Biochemist: The target is a DUF4232 domain-containing protein from Streptomyces, possibly just one domain of it: MRFARLLTTAALSGAAVLATAAVPAQAAPQADRGPVRALCSTANADFTVRNVSRPINHQLITVTNTGSEPCNLLKAPLLGFDDDTYVGARAIEESAPQAVVTLKPGESGYAGLTLSAGDGSGENGRYVRTAHVFLDSGDGSEGGPDSVRLPKGTWIDDSAAVTYWQSNAADALVW

The starting binder is a nanobody, numbered sequentially along its chain: EVQLVESGGGVVQPGGSLRLSCVASRITSRLYAVAWYRQTPGNQRDWLATILFADYTSYADSVKGRFTVSRDNAKNTVYLQMNSLRPEDTALYYCRDMFYDYWGQGTLVTVSS

Structure prediction before any mutation:
Amino acid sequence: MRFARLLTTAALSGAAVLATAAVPAQAAPQADRGPVRALCSTANADFTVRNVSRPINHQLITVTNTGSEPCNLLKAPLLGFDDDTYVGARAIEESAPQAVVTLKPGESGYAGLTLSAGDGSGENGRYVRTAHVFLDSGDGSEGGPDSVRLPKGTWIDDSAAVTYWQSNAADALVW
Amino acid sequence: EVQLVESGGGVVQPGGSLRLSCVASRITSRLYAVAWYRQTPGNQRDWLATILFADYTSYADSVKGRFTVSRDNAKNTVYLQMNSLRPEDTALYYCRDMFYDYWGQGTLVTVSS
Repeated sequence: MRFARLLTTAALSGAAVLATAAVPAQAAPQADRGPVRALCSTANADFTVRNVSRPINHQLITVTNTGSEPCNLLKAPLLGFDDDTYVGARAIEESAPQAVVTLKPGESGYAGLTLSAGDGSGENGRYVRTAHVFLDSGDGSEGGPDSVRLPKGTWIDDSAAVTYWQSNAADALVW
Repeated sequence: EVQLVESGGGVVQPGGSLRLSCVASRITSRLYAVAWYRQTPGNQRDWLATILFADYTSYADSVKGRFTVSRDNAKNTVYLQMNSLRPEDTALYYCRDMFYDYWGQGTLVTVSS
């Protein structure tokens, strides 16, 4: 009879219980733990920028956590374009989310880039091909930028503005 | 090869002012993103101020209101204006090109009576 061998596997279940208890992966369904959660950095993030059909003069910046741990996005992307120290995008402070945006591995955050004001007030416009993205560290310790190709024909001027990071694209595109 | 060169350090009385300069060794190298740091012996470099694209600036709490970072693009120069200097501001001051991660050799600031 082989049923006694099933009872020996039941004794093994006690060791499995230890394994499950020792794997408090359970305690980790998220945990925002006491130490400061790590910030997203360009070393563990990928960026894309695409045109959107609405609103006009907008692009969507997507950042994806390519690391193995959750990370926080602070404030807005810090943007430069090509080789120009004059042209950037100022943060739209009103777009700040109610909570810090946290990206699990493989998750994405979003920022809306307005390339020029709709009222035509912008000056010093030009075509640009590359955005340089710094992730705000809150303490000036930003690592080097990541550079991302812009859609062809991107025209930007000094009225450009960018949202804070959002957890979904729709919230990034209402500004 | 690009090097950064800091200048403007010296000895100053408490309450005094200095302006530091940071330049790239090659005129064709633009200073897109520059941060200032300082270091005392035996310690890590402390971040002080950053200037990025479109003249975005940020400051450490310890220097906010006393130090001002600025850029003159025509001279390809970044400045750190330091006012109301205190003895604890005595350090070696570095600029860092954050875009390419280049550092200068530092300029010494001594604040003493």

Where does it sit?

Structural biologist: On strands carrying the target's L78, H132 and F134, and on loops around its T85 and E142. All three binder CDRs take part, along with framework residues W47, R71 and N73. Every structure here is computed, and every verdict on binding is a prediction from a modelled interface, not a measurement.

Biochemist: Does the mutant with Y to L at position 56 show higher predicted affinity than the starting design?

Structural biologist: No, lower. The binder's Y56, in CDR2, rests against the target's L78, whereas leucine finds no lasting contact. The pose shifts, and the binder's N73 stops packing against the target's Y86. Leucine is hydrophobic too, but probably lacks the ring's reach. The start remains the running best.

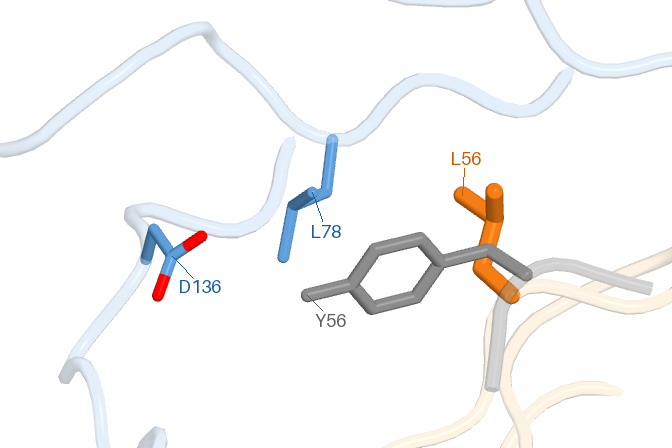
Y to L at position 56 beside target L78 and D136, with the old side chain gray, the new one orange and target residues blue. Here and below, any dashes link polar atoms that lie close in one sampled model; some don't hold up in repeat predictions, and the text doesn't count them.

Biochemist: Is L to M at position 52 expected to increase affinity?

Structural biologist: No real change is expected. Methionine at this CDR2 position lies against the target's L78 and F134 just as leucine does, so one flexible nonpolar chain seems to stand in for the other. The binder's Y37 gains a hydrogen bond to the backbone of target G140, without evident benefit. L52 stays.

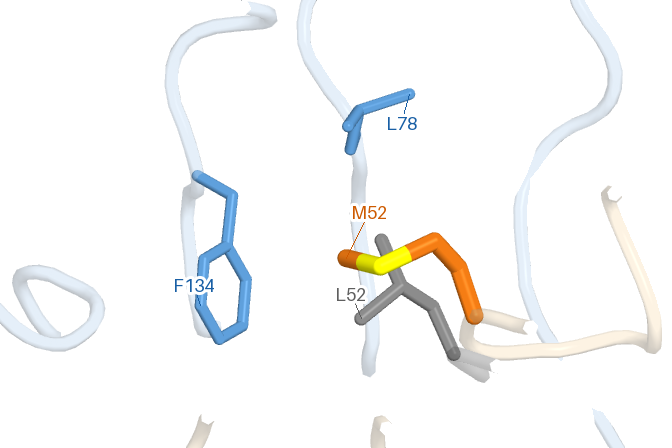
L to M at position 52, with target L78 and F134.

Biochemist: Which way does predicted affinity move with L to K at position 52?

Structural biologist: Downward. The mutant has no reliable pose, so I cannot describe new contacts. Leucine sits against the target's hydrophobic L78 and F134, and burying a charge there would plausibly be costly. The replacement is dropped.

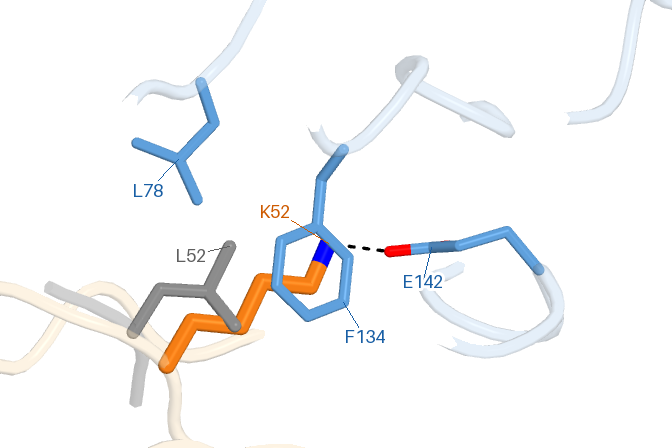
L to K at position 52, with target L78, F134 and E142.

Biochemist: With F to S at position 99, should the binder keep, gain or lose binding?

Structural biologist: It is predicted to lose a great deal. The binder's F99, in CDR3, covers the target's H132 and P145, both rings that suit a broad nonpolar partner. Serine is small and polar, and no trustworthy pose emerges. Losing that cover is the likely cause, and F99 stays.

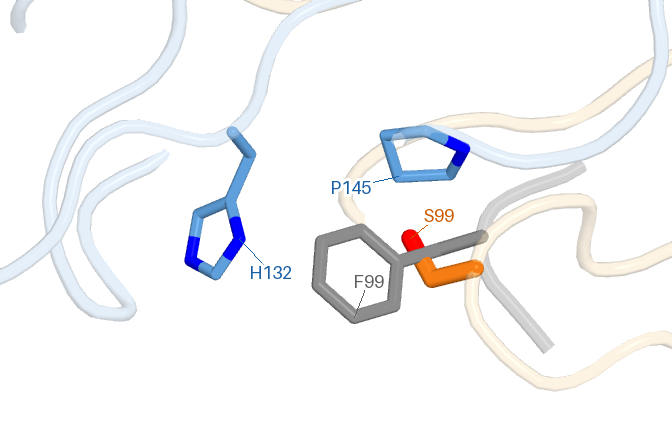
F to S at position 99, with target H132 and P145.

Biochemist: What happens to binding with F to T at position 99?

Structural biologist: Predicted binding gets weaker. Threonine only grazes the target's P145 and leaves H132 behind. The binder's Y32 picks up packing and a backbone hydrogen bond with target D82, but apparently that cannot make up for so short a side chain at 99. The running best is unchanged.

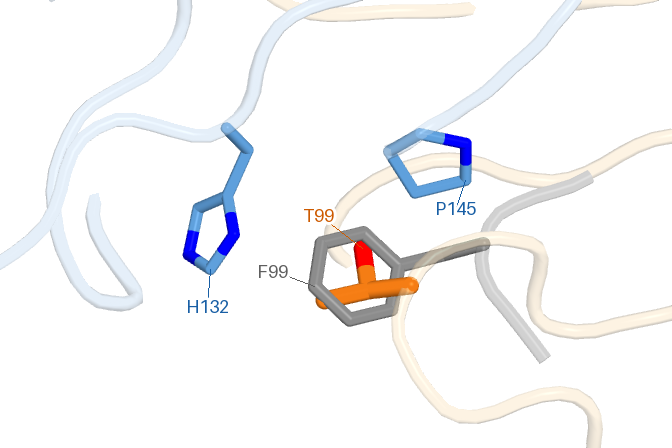
F to T at position 99, with target H132 and P145.

Biochemist: Does F to V at position 53 enhance predicted affinity?

Structural biologist: No, it is greatly diminished. The binder's F53, in CDR2, spreads over the target's L79, G80, H132 and F134. Glycine has no side chain, so a flat ring can lie close to the strand there. Valine presumably cannot span that surface, and the mutant has no dependable pose. F53 is retained.

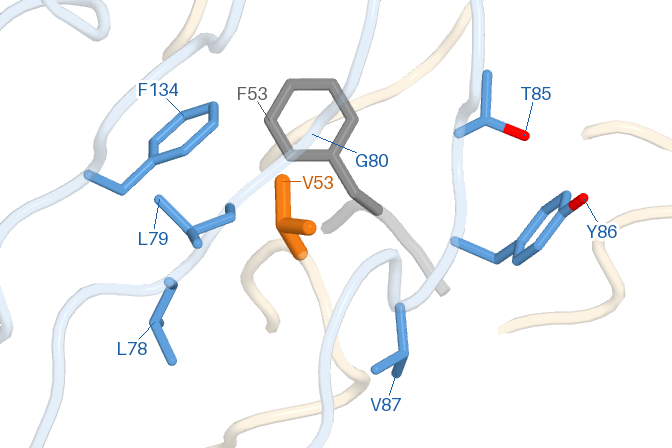
F to V at position 53, with target residues including L79, G80 and F134.

Biochemist: Is L to F at position 52 expected to increase affinity?

Structural biologist: Yes, a large increase is expected. Phenylalanine keeps the contacts with target L78 and F134 and extends to E142. The pose shifts, and the binder's Y56 now hydrogen bonds to target K75 and packs against D136. I infer that the ring fills this hydrophobic patch better, though the new pose may supply part of the gain. This mutant becomes the running best.

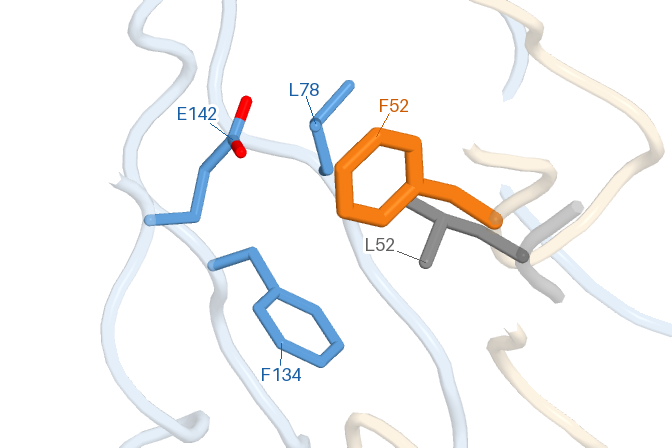
L to F at position 52, with target L78, F134 and E142.

Biochemist: On that F52 background, which way does predicted affinity move with Y to H at position 56?

Structural biologist: Sharply downward. In the running best, tyrosine packs against the target's L78 and D136 and hydrogen bonds to both K75 and D136. Histidine keeps the L78 contact and the bond to D136, but loses the K75 bond and the D136 packing. Tyrosine's longer, hydroxyl-tipped ring seems better able to serve all three partners. Y56 stays.

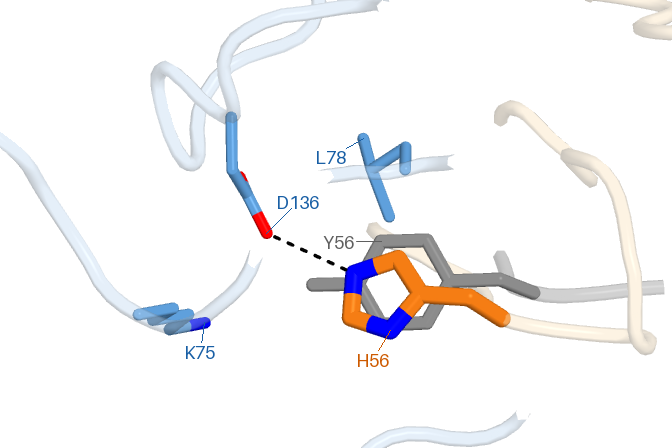
Y to H at position 56, with target K75, L78 and D136.

Biochemist: Is the mutant with M to K at position 98 likely to keep, gain or lose binding?

Structural biologist: It is predicted to gain. Methionine at this CDR3 position packs against the target's F134 and E142. Lysine preserves both contacts, while adding a salt bridge with E142 and hydrogen bonds to the backbone of G140 and E142. The binder's F53 also picks up target T85. Lysine probably suits the spot because its hydrocarbon stem can lie on the ring while its charged tip meets the acidic loop. The running best now carries F52 and K98.

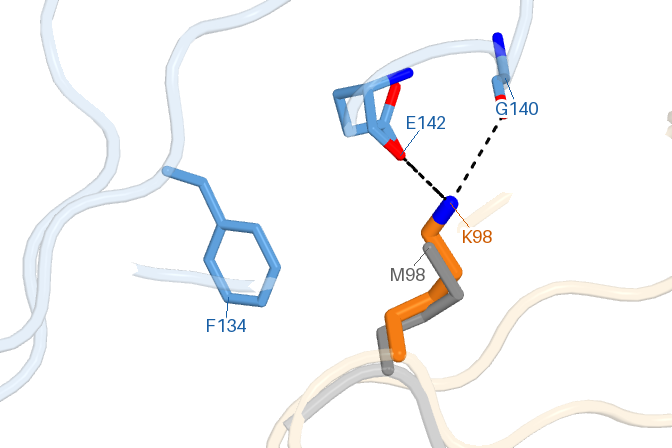
M to K at position 98, with target F134, G140 and E142.

Biochemist: What happens if we go with R to K at position 30?

Structural biologist: Predicted binding is roughly unchanged. Both long, basic side chains at this CDR1 position rest against the target's Y86. Lysine adds a hydrogen bond to the backbone of target D83, while the binder's F53 loses touch with T85. These small differences may cancel, and R30 stays.

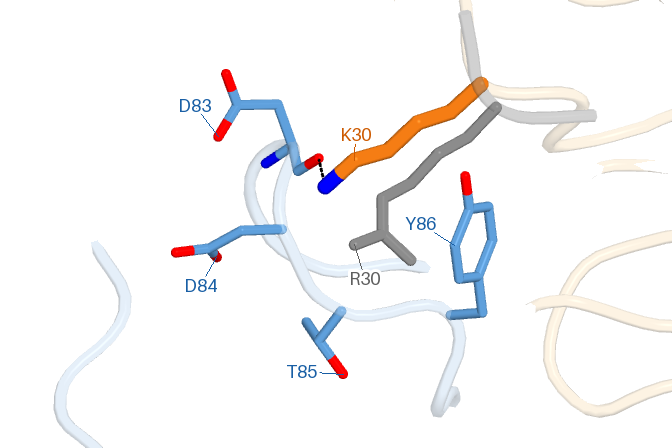
R to K at position 30, with target D83, D84, T85 and Y86.

Biochemist: Does combining F to N at position 53 with Y to S at position 59 enhance predicted affinity?

Structural biologist: No, it falls steeply. In the running best, F53 contacts the target's L78, L79, G80, T85, H132 and F134, whereas asparagine merely brushes L79, Y86 and A89. The binder's Y59, also in CDR2, only skims target G138, and serine makes no persistent contact. I suspect the loss of the ring at 53 matters more, given the valine result, but this mutant cannot separate the two. Neither is kept.

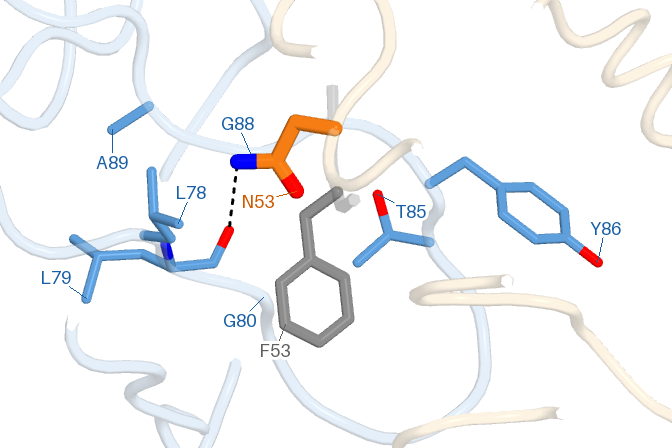
F to N at position 53, with target residues including L78, L79, G80 and T85.

Biochemist: Are F to E at position 52 and K to R at position 98, together, expected to increase affinity?

Structural biologist: No, a large decrease is expected, with no credible pose to inspect. Glutamate puts a negative charge where the ring meets target L78, F134 and the acidic E142, which looks unfavorable. Arginine keeps lysine's charge, but its bulkier tip might fit the target's G140 and E142 differently. It is not tested alone, so I cannot judge it. F52 and K98 remain.

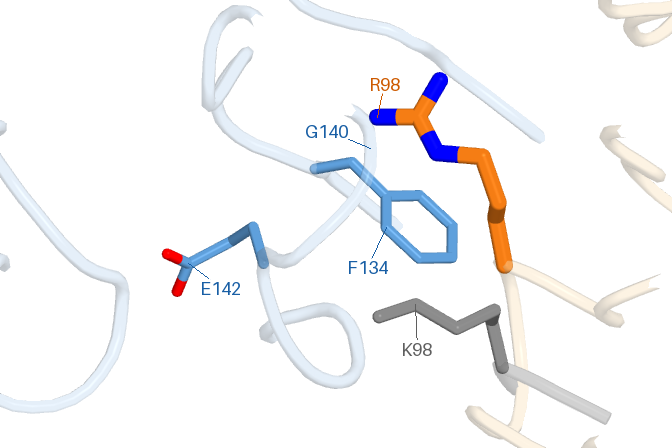
K to R at position 98, with target F134, G140 and E142.

Biochemist: Which way does predicted affinity move with F to L at position 53?

Structural biologist: Downward. Of phenylalanine's target partners, leucine keeps only T85. The binder's R30 trades target Y86 for D83 and T85, its A54 loses target G88, and its K98 comes off target F134. Hydrophobicity alone appears insufficient here, and the ring may help seat other residues too. F53 stays.

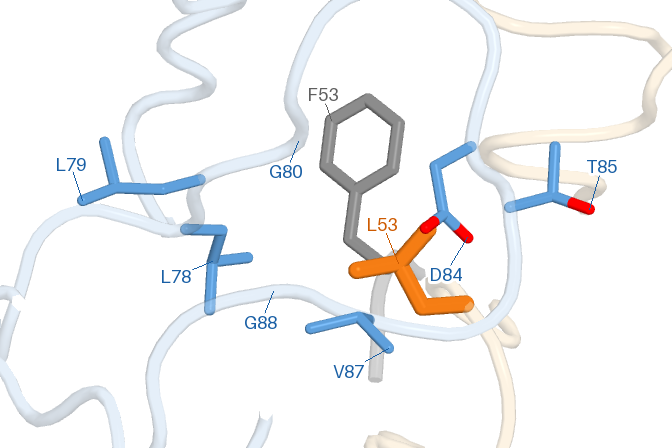
F to L at position 53, with target residues including L78, L79, G80 and T85.

Biochemist: With A to V at position 33 and F to M at position 99, should the binder keep, gain or lose binding?

Structural biologist: A gain is predicted. Valine, in CDR1, meets the target's F134 as alanine does, with more nonpolar surface to offer. Methionine holds on to target H132 and P145 and also reaches F134. The binder's Y32 gains target D84, while its F53 loses T85. A snugger fit around F134 is a reasonable reading, though neither replacement can take the credit alone. Both join F52 and K98 in the running best.

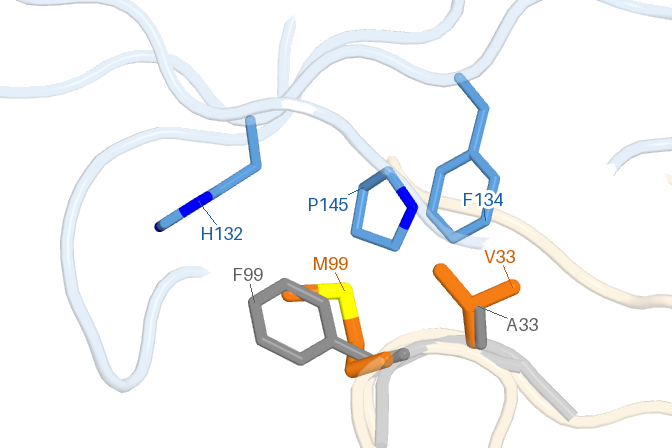
A to V at position 33 and F to M at position 99, with target H132, F134 and P145.

Biochemist: What happens with K to L at position 98 plus M to F at position 99?

Structural biologist: Predicted binding gets much weaker. Leucine still touches the target's F134, but gives up the packing, backbone hydrogen bond and salt bridge with E142. The restored phenylalanine contacts target H132, F134 and P145, as methionine does. The binder's Y32 also loses target D84, and its A54 loses target R90. The missing charge pair is the more obvious suspect, although the reversal at 99 may contribute. Both are discarded.

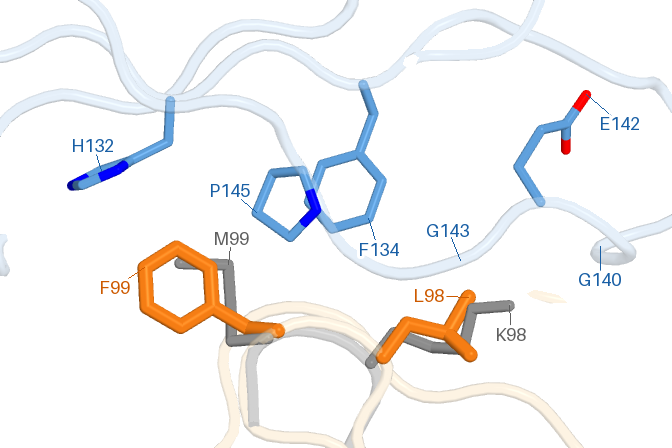
K to L at position 98 and M to F at position 99, with target residues including H132, F134, E142 and P145.

Biochemist: Does V to I at position 33 enhance predicted affinity over the running best?

Structural biologist: No, it is diminished. Isoleucine touches the target's F134 just as valine does, so its own contacts do not explain the drop. Elsewhere, the binder's A54 loses target R90, its Y56 loses the hydrogen bond to K75, and its M99 leaves H132. Perhaps the extra carbon nudges the surfaces apart. V33 stays.

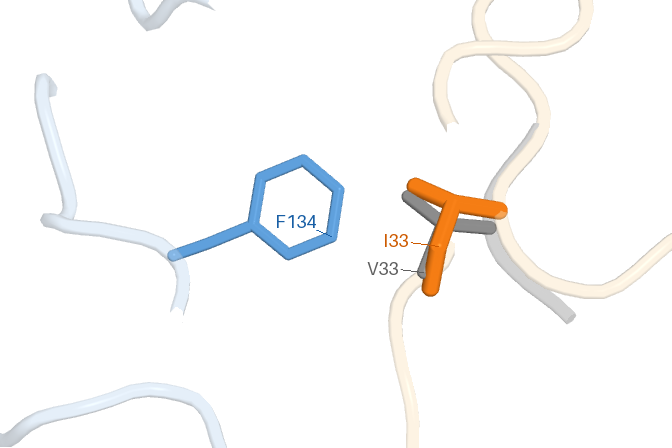
V to I at position 33, with target F134.

Biochemist: Which design comes out best overall?

Structural biologist: The one with V33, F52, K98 and M99. It is predicted to bind far better than the start, and its interface is modelled with confidence: EVQLVESGGGVVQPGGSLRLSCVASRITSRLYVVAWYRQTPGNQRDWLATIFFADYTSYADSVKGRFTVSRDNAKNTVYLQMNSLRPEDTALYYCRDKMYDYWGQGTLVTVSS

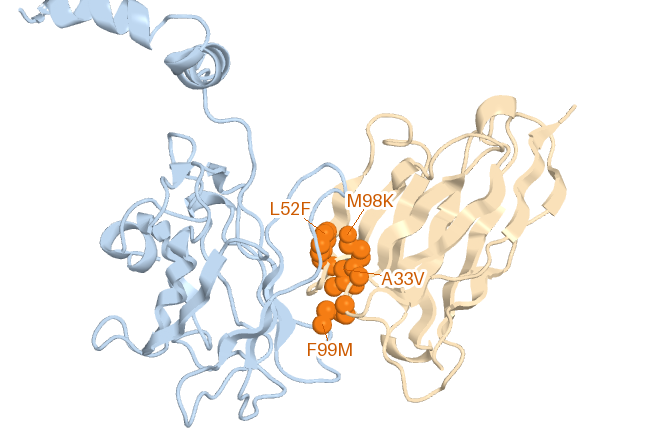
The whole final complex, with the target pale blue, the binder pale orange and side chains that differ from the start as orange spheres.

Biochemist: So what does this target want from a binder?

Structural biologist: The predictions favor close packing around the target's F134, which binder positions 33, 52, 53, 98 and 99 all touch. They favor phenylalanine at 52 and 53, tyrosine at 56 to link target K75, L78 and D136, and lysine at 98 to pair with target E142. Position 99 seems to need a sizeable nonpolar side chain over target H132 and P145, and methionine there does well together with valine at 33. Position 30 accepts arginine or lysine.

They argue against charge at 52, smaller side chains at 53 or 56, short polar ones at 99, going beyond valine's size at 33, and probably giving up the positive charge at 98.